Scientist: The target is a sigma factor: MSNIESLEKFLKDYSCIDCKIRNLELEIEEFESTLITGVDTSREAISKTYKISSTVEDSTIRKEKLEKELNHLRFMKKKMDNVQSCLNEKEKTLLNIFMGISCNSGAAIKYNVTEQTICTWKRKLLIKISNLVYFKESLKIS

The starting nanobody, numbered sequentially, is: DVQLVESGGGLVQPGGSLRLSCAASESLASIDEMAWYRQGPGEQRELVAVIDNKRETDYADSVKGRFTISRDNAKNMVYLLMSNLRPEDTAVYYCNRDGYPPWGQGTQVTVSS

The predicted pose of the binder on its target:
Amino acid sequence: MSNIESLEKFLKDYSCIDCKIRNLELEIEEFESTLITGVDTSREAISKTYKISSTVEDSTIRKEKLEKELNHLRFMKKKMDNVQSCLNEKEKTLLNIFMGISCNSGAAIKYNVTEQTICTWKRKLLIKISNLVYFKESLKIS
Amino acid sequence: DVQLVESGGGLVQPGGSLRLSCAASESLASIDEMAWYRQGPGEQRELVAVIDNKRETDYADSVKGRFTISRDNAKNMVYLLMSNLRPEDTAVYYCNRDGYPPWGQGTQVTVSS
């Protein structure tokens, strides 16, 4: 169930995914500006390359981590945007609950079913989305 | 959408048995999950049982061991075999593919001595 847990965590933040992506882009832009300023200062201390090289190397590694996270968020957003085209209206309503936009009791009233039924529907939807998002390359069609 | 017609309800004594039937207007072979729901007087619908296209089943805790859902794709039928019925099983029973409106008319089951 680790894929299920990871998906639940991601879905909680999915409604804000564009904002998170933009903020991460800004972090990278600010980091690049800081690095450029540090490189300009470093020109005067080229003879102390090992000290400056260690600081630049740490900064480069940190930037690479930010870029990997950004690419991951963009990839997951694209997958979830595609998954939503495959969901019916009930499933979209349930997705809103995972995203914190609505709640179990509201959906229970809308569909005139118990909250226990809503919880069952949510569990089934989460499994469906997990199977769509985490591709099984060895899936055999027989 | 698929048209679903429930039948087989009636009045039964506690401890009795009934078999509900659900006739589908389209082939069930293309439908992954079929389910039975029930709604008591003044209550919301409760999911009772579900069966998928691999005939794997799941049940509400309140009916486990007493109810059996089955499907016959060749006849486009879904069944709910209810055993050891209790007064609290009294409800209108609905067959549905996803719990999505519109609901059919349902079939009344009344368990009374």

Colleague: All structures and binding effects here are computed estimates, untested by experiment.

Scientist: The binder's Pro101, in CDR3, has no steady target contact. Is Pro101→Leu an upgrade or a downgrade?

Colleague: A predicted downgrade, with no reliable bound pose. Contacts don't explain it, though proline's rigidity may help shape the loop.

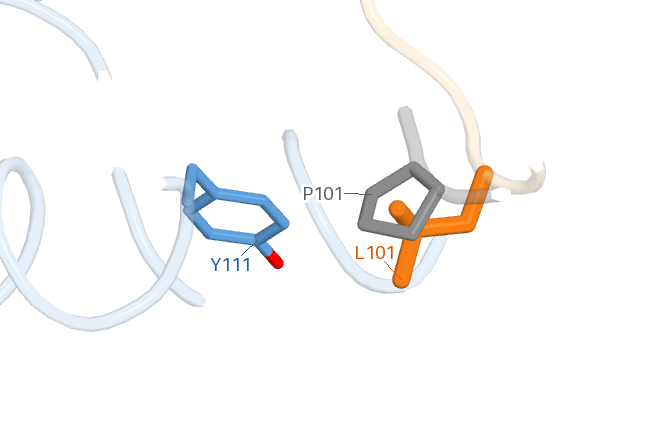
Pro101→Leu overlaid on the earlier pose near Tyr111, with the old side chain gray, the new orange and target residues blue. Each close-up shows one of several predicted models, with close polar atoms joined by dashes; the discussion ignores those that don't recur across predictions.

Scientist: Val50 in CDR2 only grazes the target's Lys124. Would Val50→Ser make binding worse or better?

Colleague: Far better, the predictions say. Serine hydrogen-bonds to Lys124, probably because its hydroxyl offers the charged amine a partner that valine cannot. This design becomes the template.

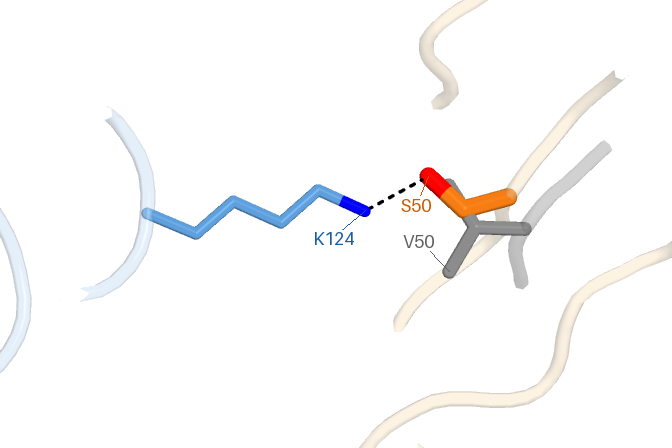
Val50→Ser beside the target's Lys124.

Scientist: Glu33 in CDR1 forms a salt bridge with the target's Lys124, Ser50 hydrogen-bonds to it, and Tyr100 in CDR3 rests against the target's Lys90, hydrogen-bonding to its backbone. Are Glu33→Phe, Ser50→Asp and Tyr100→Arg likely to reinforce the interaction?

Colleague: No, they likely undermine it severely, and no credible pose emerges. Losing the salt bridge or putting arginine near a lysine could hurt, but the effects can't be separated.

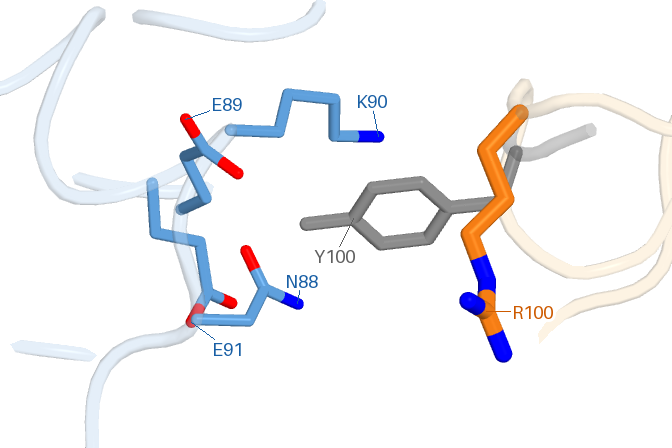
Tyr100→Arg overlaid on the earlier pose, with target residues Asn88 to Glu91.

Scientist: Asp98 in CDR3 hydrogen-bonds through its backbone to the target's Lys90. After Asp98→Asn, does the binder hold on more or less avidly?

Colleague: Apparently neither; predicted binding is about the same. Asparagine keeps that backbone bond, which presumably needs no side-chain charge. The template stays.

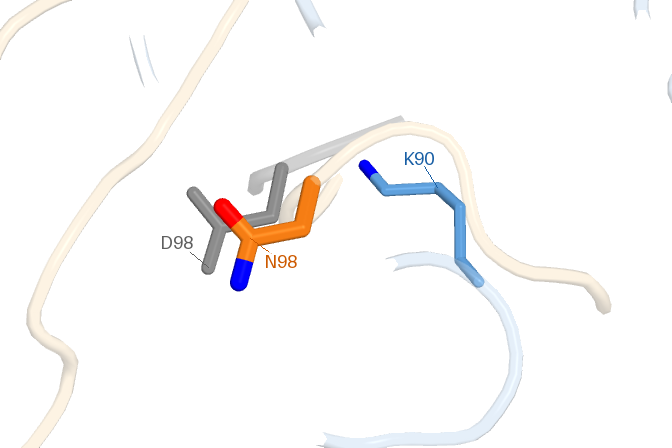
Asp98→Asn beside the target's Lys90.

Scientist: Suppose we combine Ser50→Val, Arg55→Gly and Tyr100→Glu. Ser50 and Tyr100 engage the target's Lys124 and Lys90, while Arg55 in CDR2 has no lasting contact. What happens to binding?

Colleague: It is predicted to decrease. Valine just brushes Lys124, glycine stays out of contact, and glutamate lies against Lys90 without tyrosine's hydrogen bond. Undoing the helpful serine probably contributes.

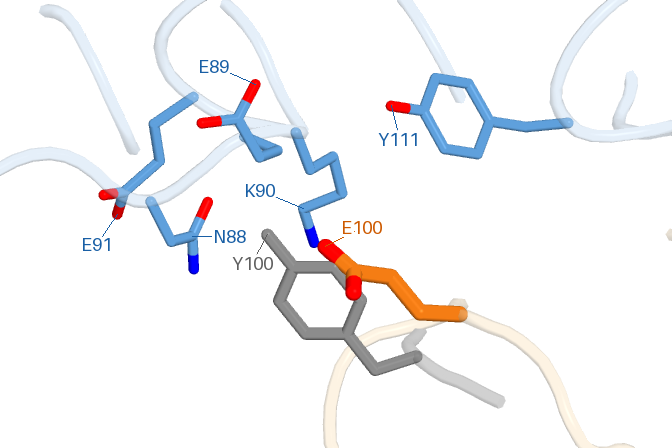
Tyr100→Glu with target residues Asn88 to Glu91 and Tyr111.

Scientist: Asp58 in CDR2 forms a salt bridge with the target's Arg123, Asp98 bonds to its Lys90, and Gly99 in CDR3 skims its Trp121. Do Asp58→Leu, Asp98→Arg and Gly99→Leu make an upgrade or a downgrade?

Colleague: A large predicted downgrade, with no dependable pose. Removing two acids and adding a base plausibly suits this positively charged surface badly, though no one replacement can be blamed.

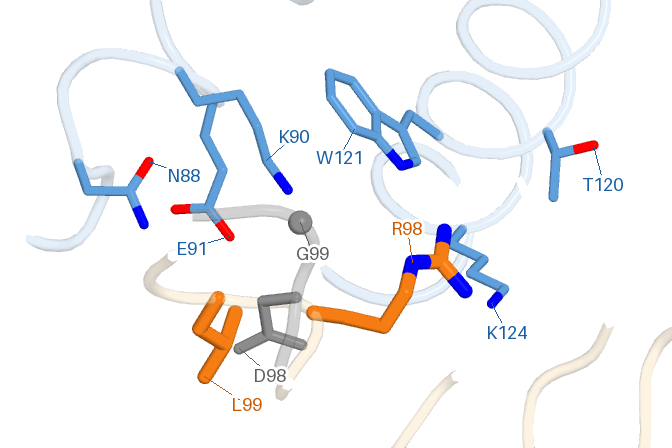
Asp98→Arg and Gly99→Leu overlaid on the earlier pose near the target's Lys90 and Trp121.

Scientist: Would Tyr100→Lys alone, replacing the ring that leans on the target's Lys90, be worse or better?

Colleague: Worse, as modelled. The lysine loses both the packing and the hydrogen bond, and only grazes the target's Asn88. Repulsion from Lys90 is a likely reason.

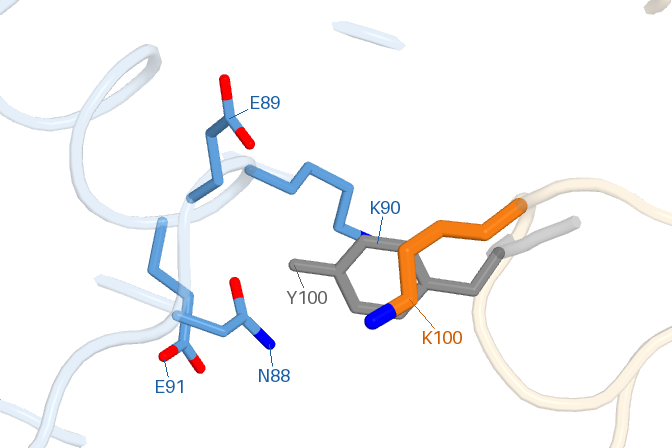
Tyr100→Lys with target residues Asn88 to Glu91.

Scientist: Take Ser50, Asp98 and Gly99, which meet the target's Lys124, Lys90 and Trp121 respectively. Are Ser50→Thr, Asp98→Glu and Gly99→Leu likely to reinforce the interaction?

Colleague: No, they likely undermine it. Threonine keeps the Lys124 bond and adds packing, and leucine settles against Trp121. But Glu98 has no steady contact, and the binder's Tyr100 loses its hydrogen bond to Lys90. A shift in CDR3 may outweigh the gains.

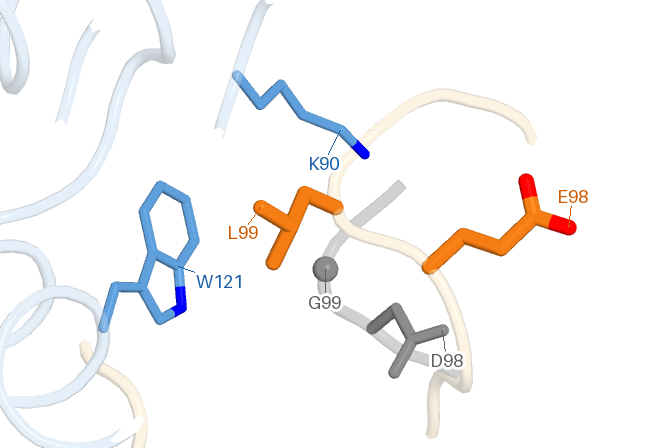
Asp98→Glu and Gly99→Leu near the target's Lys90 and Trp121, with the earlier binder overlaid on the new pose.

Scientist: Glu33 pairs with the target's Lys124. After Glu33→Tyr alone, is binding more or less avid?

Colleague: Much less avid, the model suggests, and no convincing pose appears. Tyrosine can hydrogen-bond, but it lacks the negative charge that Lys124 seems to need here.

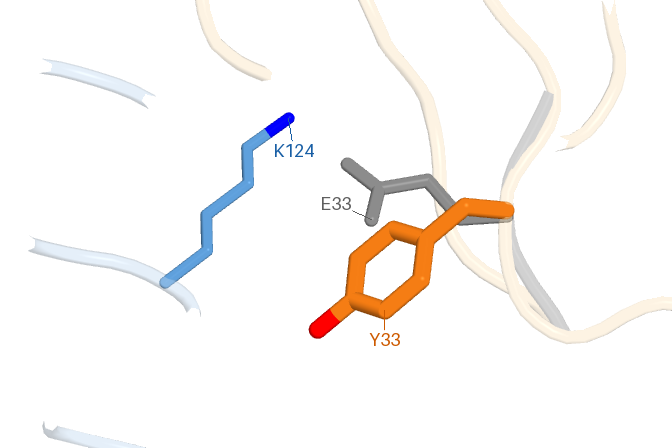
Glu33→Tyr overlaid on the earlier pose beside the target's Lys124.

Scientist: Suppose we introduce Asp58→Lys, Gly99→Tyr and Tyr100→Ser, where the old residues meet the target's Arg123, Trp121 and Lys90 respectively. What happens?

Colleague: Predicted binding drops sharply, leaving the pose uncertain. Lysine would put like charges together at Arg123, tyrosine may crowd Trp121, and serine offers little to pack on Lys90. Any could contribute.

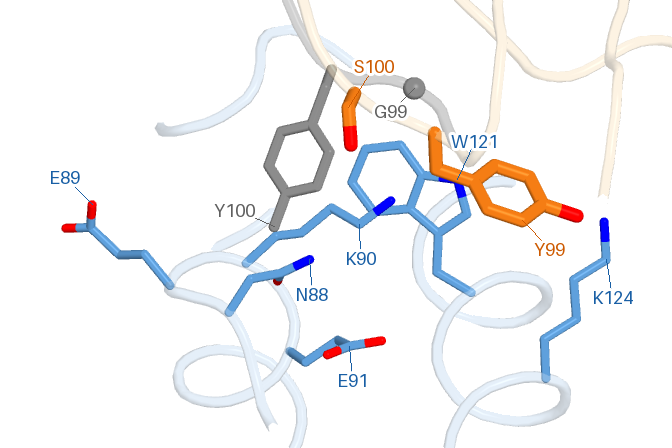
Gly99→Tyr and Tyr100→Ser overlaid on the earlier pose near the target's Lys90 and Trp121.

Scientist: Asn53 in CDR2 makes no consistent target contact. Is Asn53→Ser an upgrade or a downgrade?

Colleague: Neither; the prediction is a sideways move. Serine makes no steady contact either, so this position probably lies outside the interface. The template is unchanged.

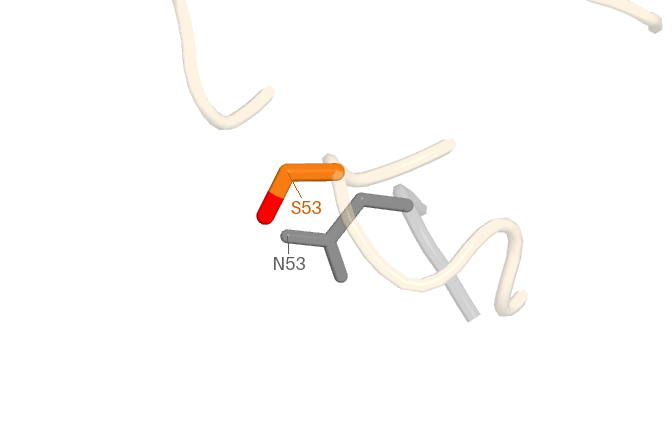
Asn53→Ser, with no target residue close enough to draw.

Scientist: Would Glu33→Gly, removing the side chain that pairs with the target's Lys124, be worse or better?

Colleague: Far worse, by prediction, with no trustworthy pose. Since glycine fares like tyrosine, the missing charge is a likelier explanation than excess bulk.

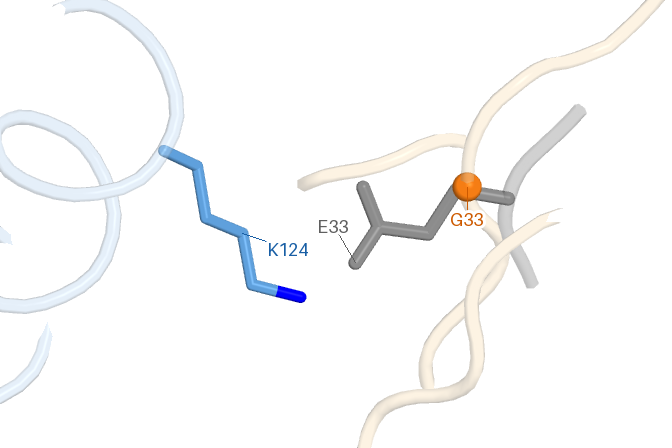
Glu33→Gly overlaid on the earlier pose beside the target's Lys124.

Scientist: Is Tyr100→Trp, enlarging the ring that packs against the target's Lys90 and bonds to its backbone, likely to reinforce the interaction?

Colleague: No, it likely leaves it about as is. Tryptophan spreads over the target's Asn88, Glu89 and Lys90, and the binder's Asp98 gains a salt bridge with Lys90. These may simply offset the lost hydrogen bond. Tyrosine stays in the template.

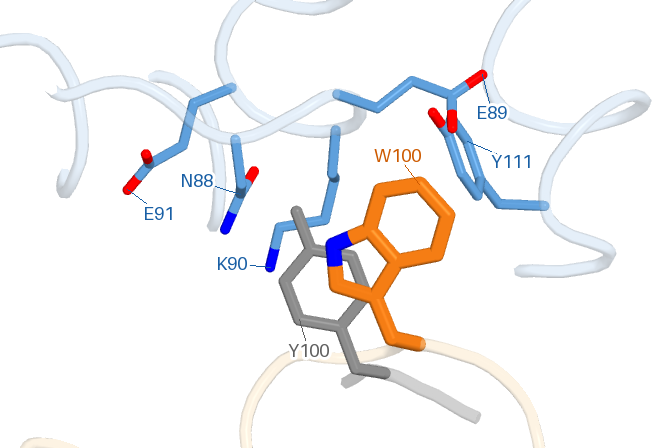
Tyr100→Trp with target residues Asn88 to Glu91 and Tyr111.

Scientist: Glu33→Ala leaves a methyl group in place of the acid facing the target's Lys124. More or less avid?

Colleague: Much less avid in the prediction, again without a reliable pose. Alanine doesn't add glycine's flexibility, which further points to the lost salt bridge.

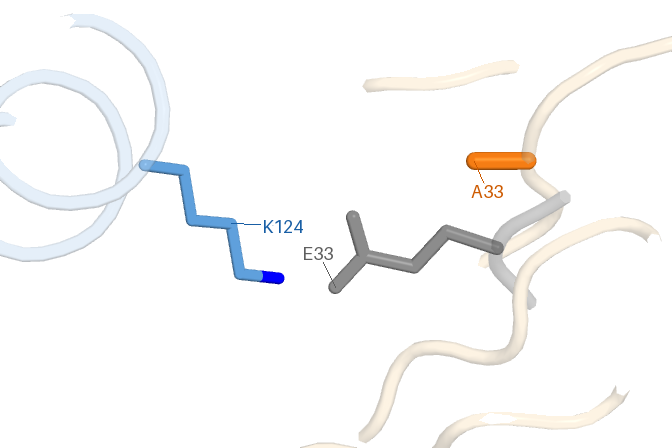
Glu33→Ala overlaid on the earlier pose beside the target's Lys124.

Scientist: Suppose we make Ser50→Asn, Asp58→Ser and Gly99→Tyr, at the contacts with the target's Lys124, Arg123 and Trp121 respectively. What happens to binding?

Colleague: It is expected to fall steeply, and no clear pose emerges. Serine cannot form the salt bridge with Arg123, and the two larger side chains may not fit, but their shares are unknown.

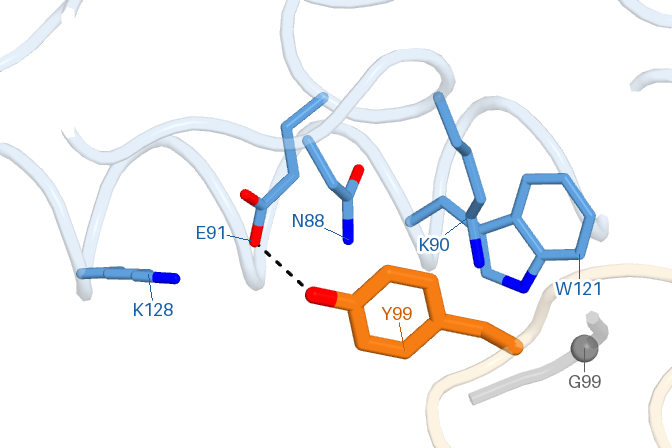
Gly99→Tyr with the target's Asn88, Lys90, Glu91, Trp121 and Lys128.

Scientist: Asp32 and Met34 in CDR1 have no steady target contacts, while Tyr100 packs and hydrogen-bonds at the target's Lys90. Are Asp32→Asn, Met34→Ile and Tyr100→Leu an upgrade or a downgrade?

Colleague: A predicted upgrade, and the new template. Leucine gives up the hydrogen bond but nestles against the target's Lys90 and Tyr111, whose hydrocarbon chain and ring plausibly suit it. Asn32 and Ile34 stay out of contact but could reshape CDR1, so leucine can't take sole credit.

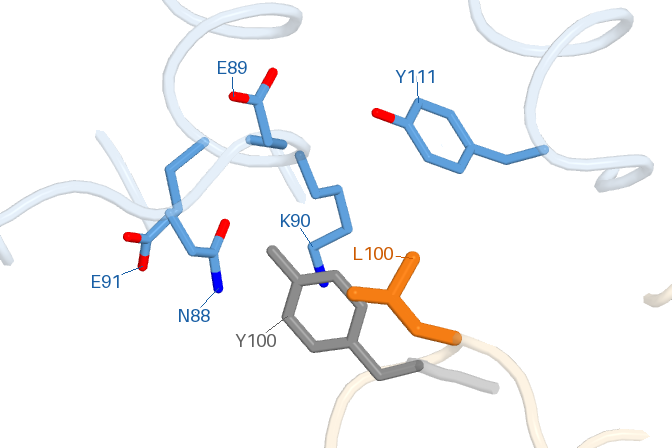
Tyr100→Leu with target residues Asn88 to Glu91 and Tyr111.

Scientist: Which design is best overall?

Colleague: That one, carrying Asp32→Asn, Met34→Ile, Val50→Ser and Tyr100→Leu. It is predicted to bind far better than the start, with moderate confidence in its interface: DVQLVESGGGLVQPGGSLRLSCAASESLASINEIAWYRQGPGEQRELVASIDNKRETDYADSVKGRFTISRDNAKNMVYLLMSNLRPEDTAVYYCNRDGLPPWGQGTQVTVSS

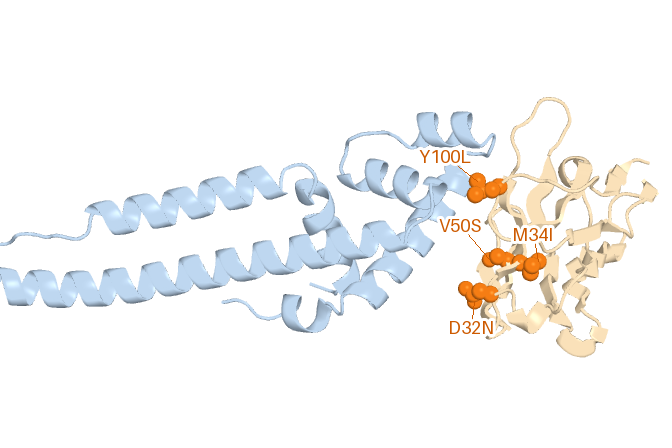
The final complex, with the target pale blue, the binder pale orange and side chains differing from the start as orange spheres.

Scientist: So what does this target want from a binder?

Colleague: The predictions favor acidic and polar partners for its basic helix: Glu33 and a small hydroxyl side chain at 50 for the target's Lys124, and Asp58 for its Arg123, although Asp58 is only ever replaced in combinations.

In CDR3, they favor keeping Pro101, aspartate or asparagine at 98 with its backbone bond to Lys90, and a sizeable uncharged residue at 100 to pack against that lysine. Gly99 is the cautious choice, since every combination enlarging it fares worse.

The framework carries much of the modelled interface, though no design varies it. The binder's Tyr37 meets the target's Trp121, Gln44 and Arg45 hydrogen-bond along the target's loop from Asn112 to Thr114, and Leu47 lies against its Thr117 and Thr120.

Above all, the predictions argue against removing the acid at 33 or placing a positive charge at 100.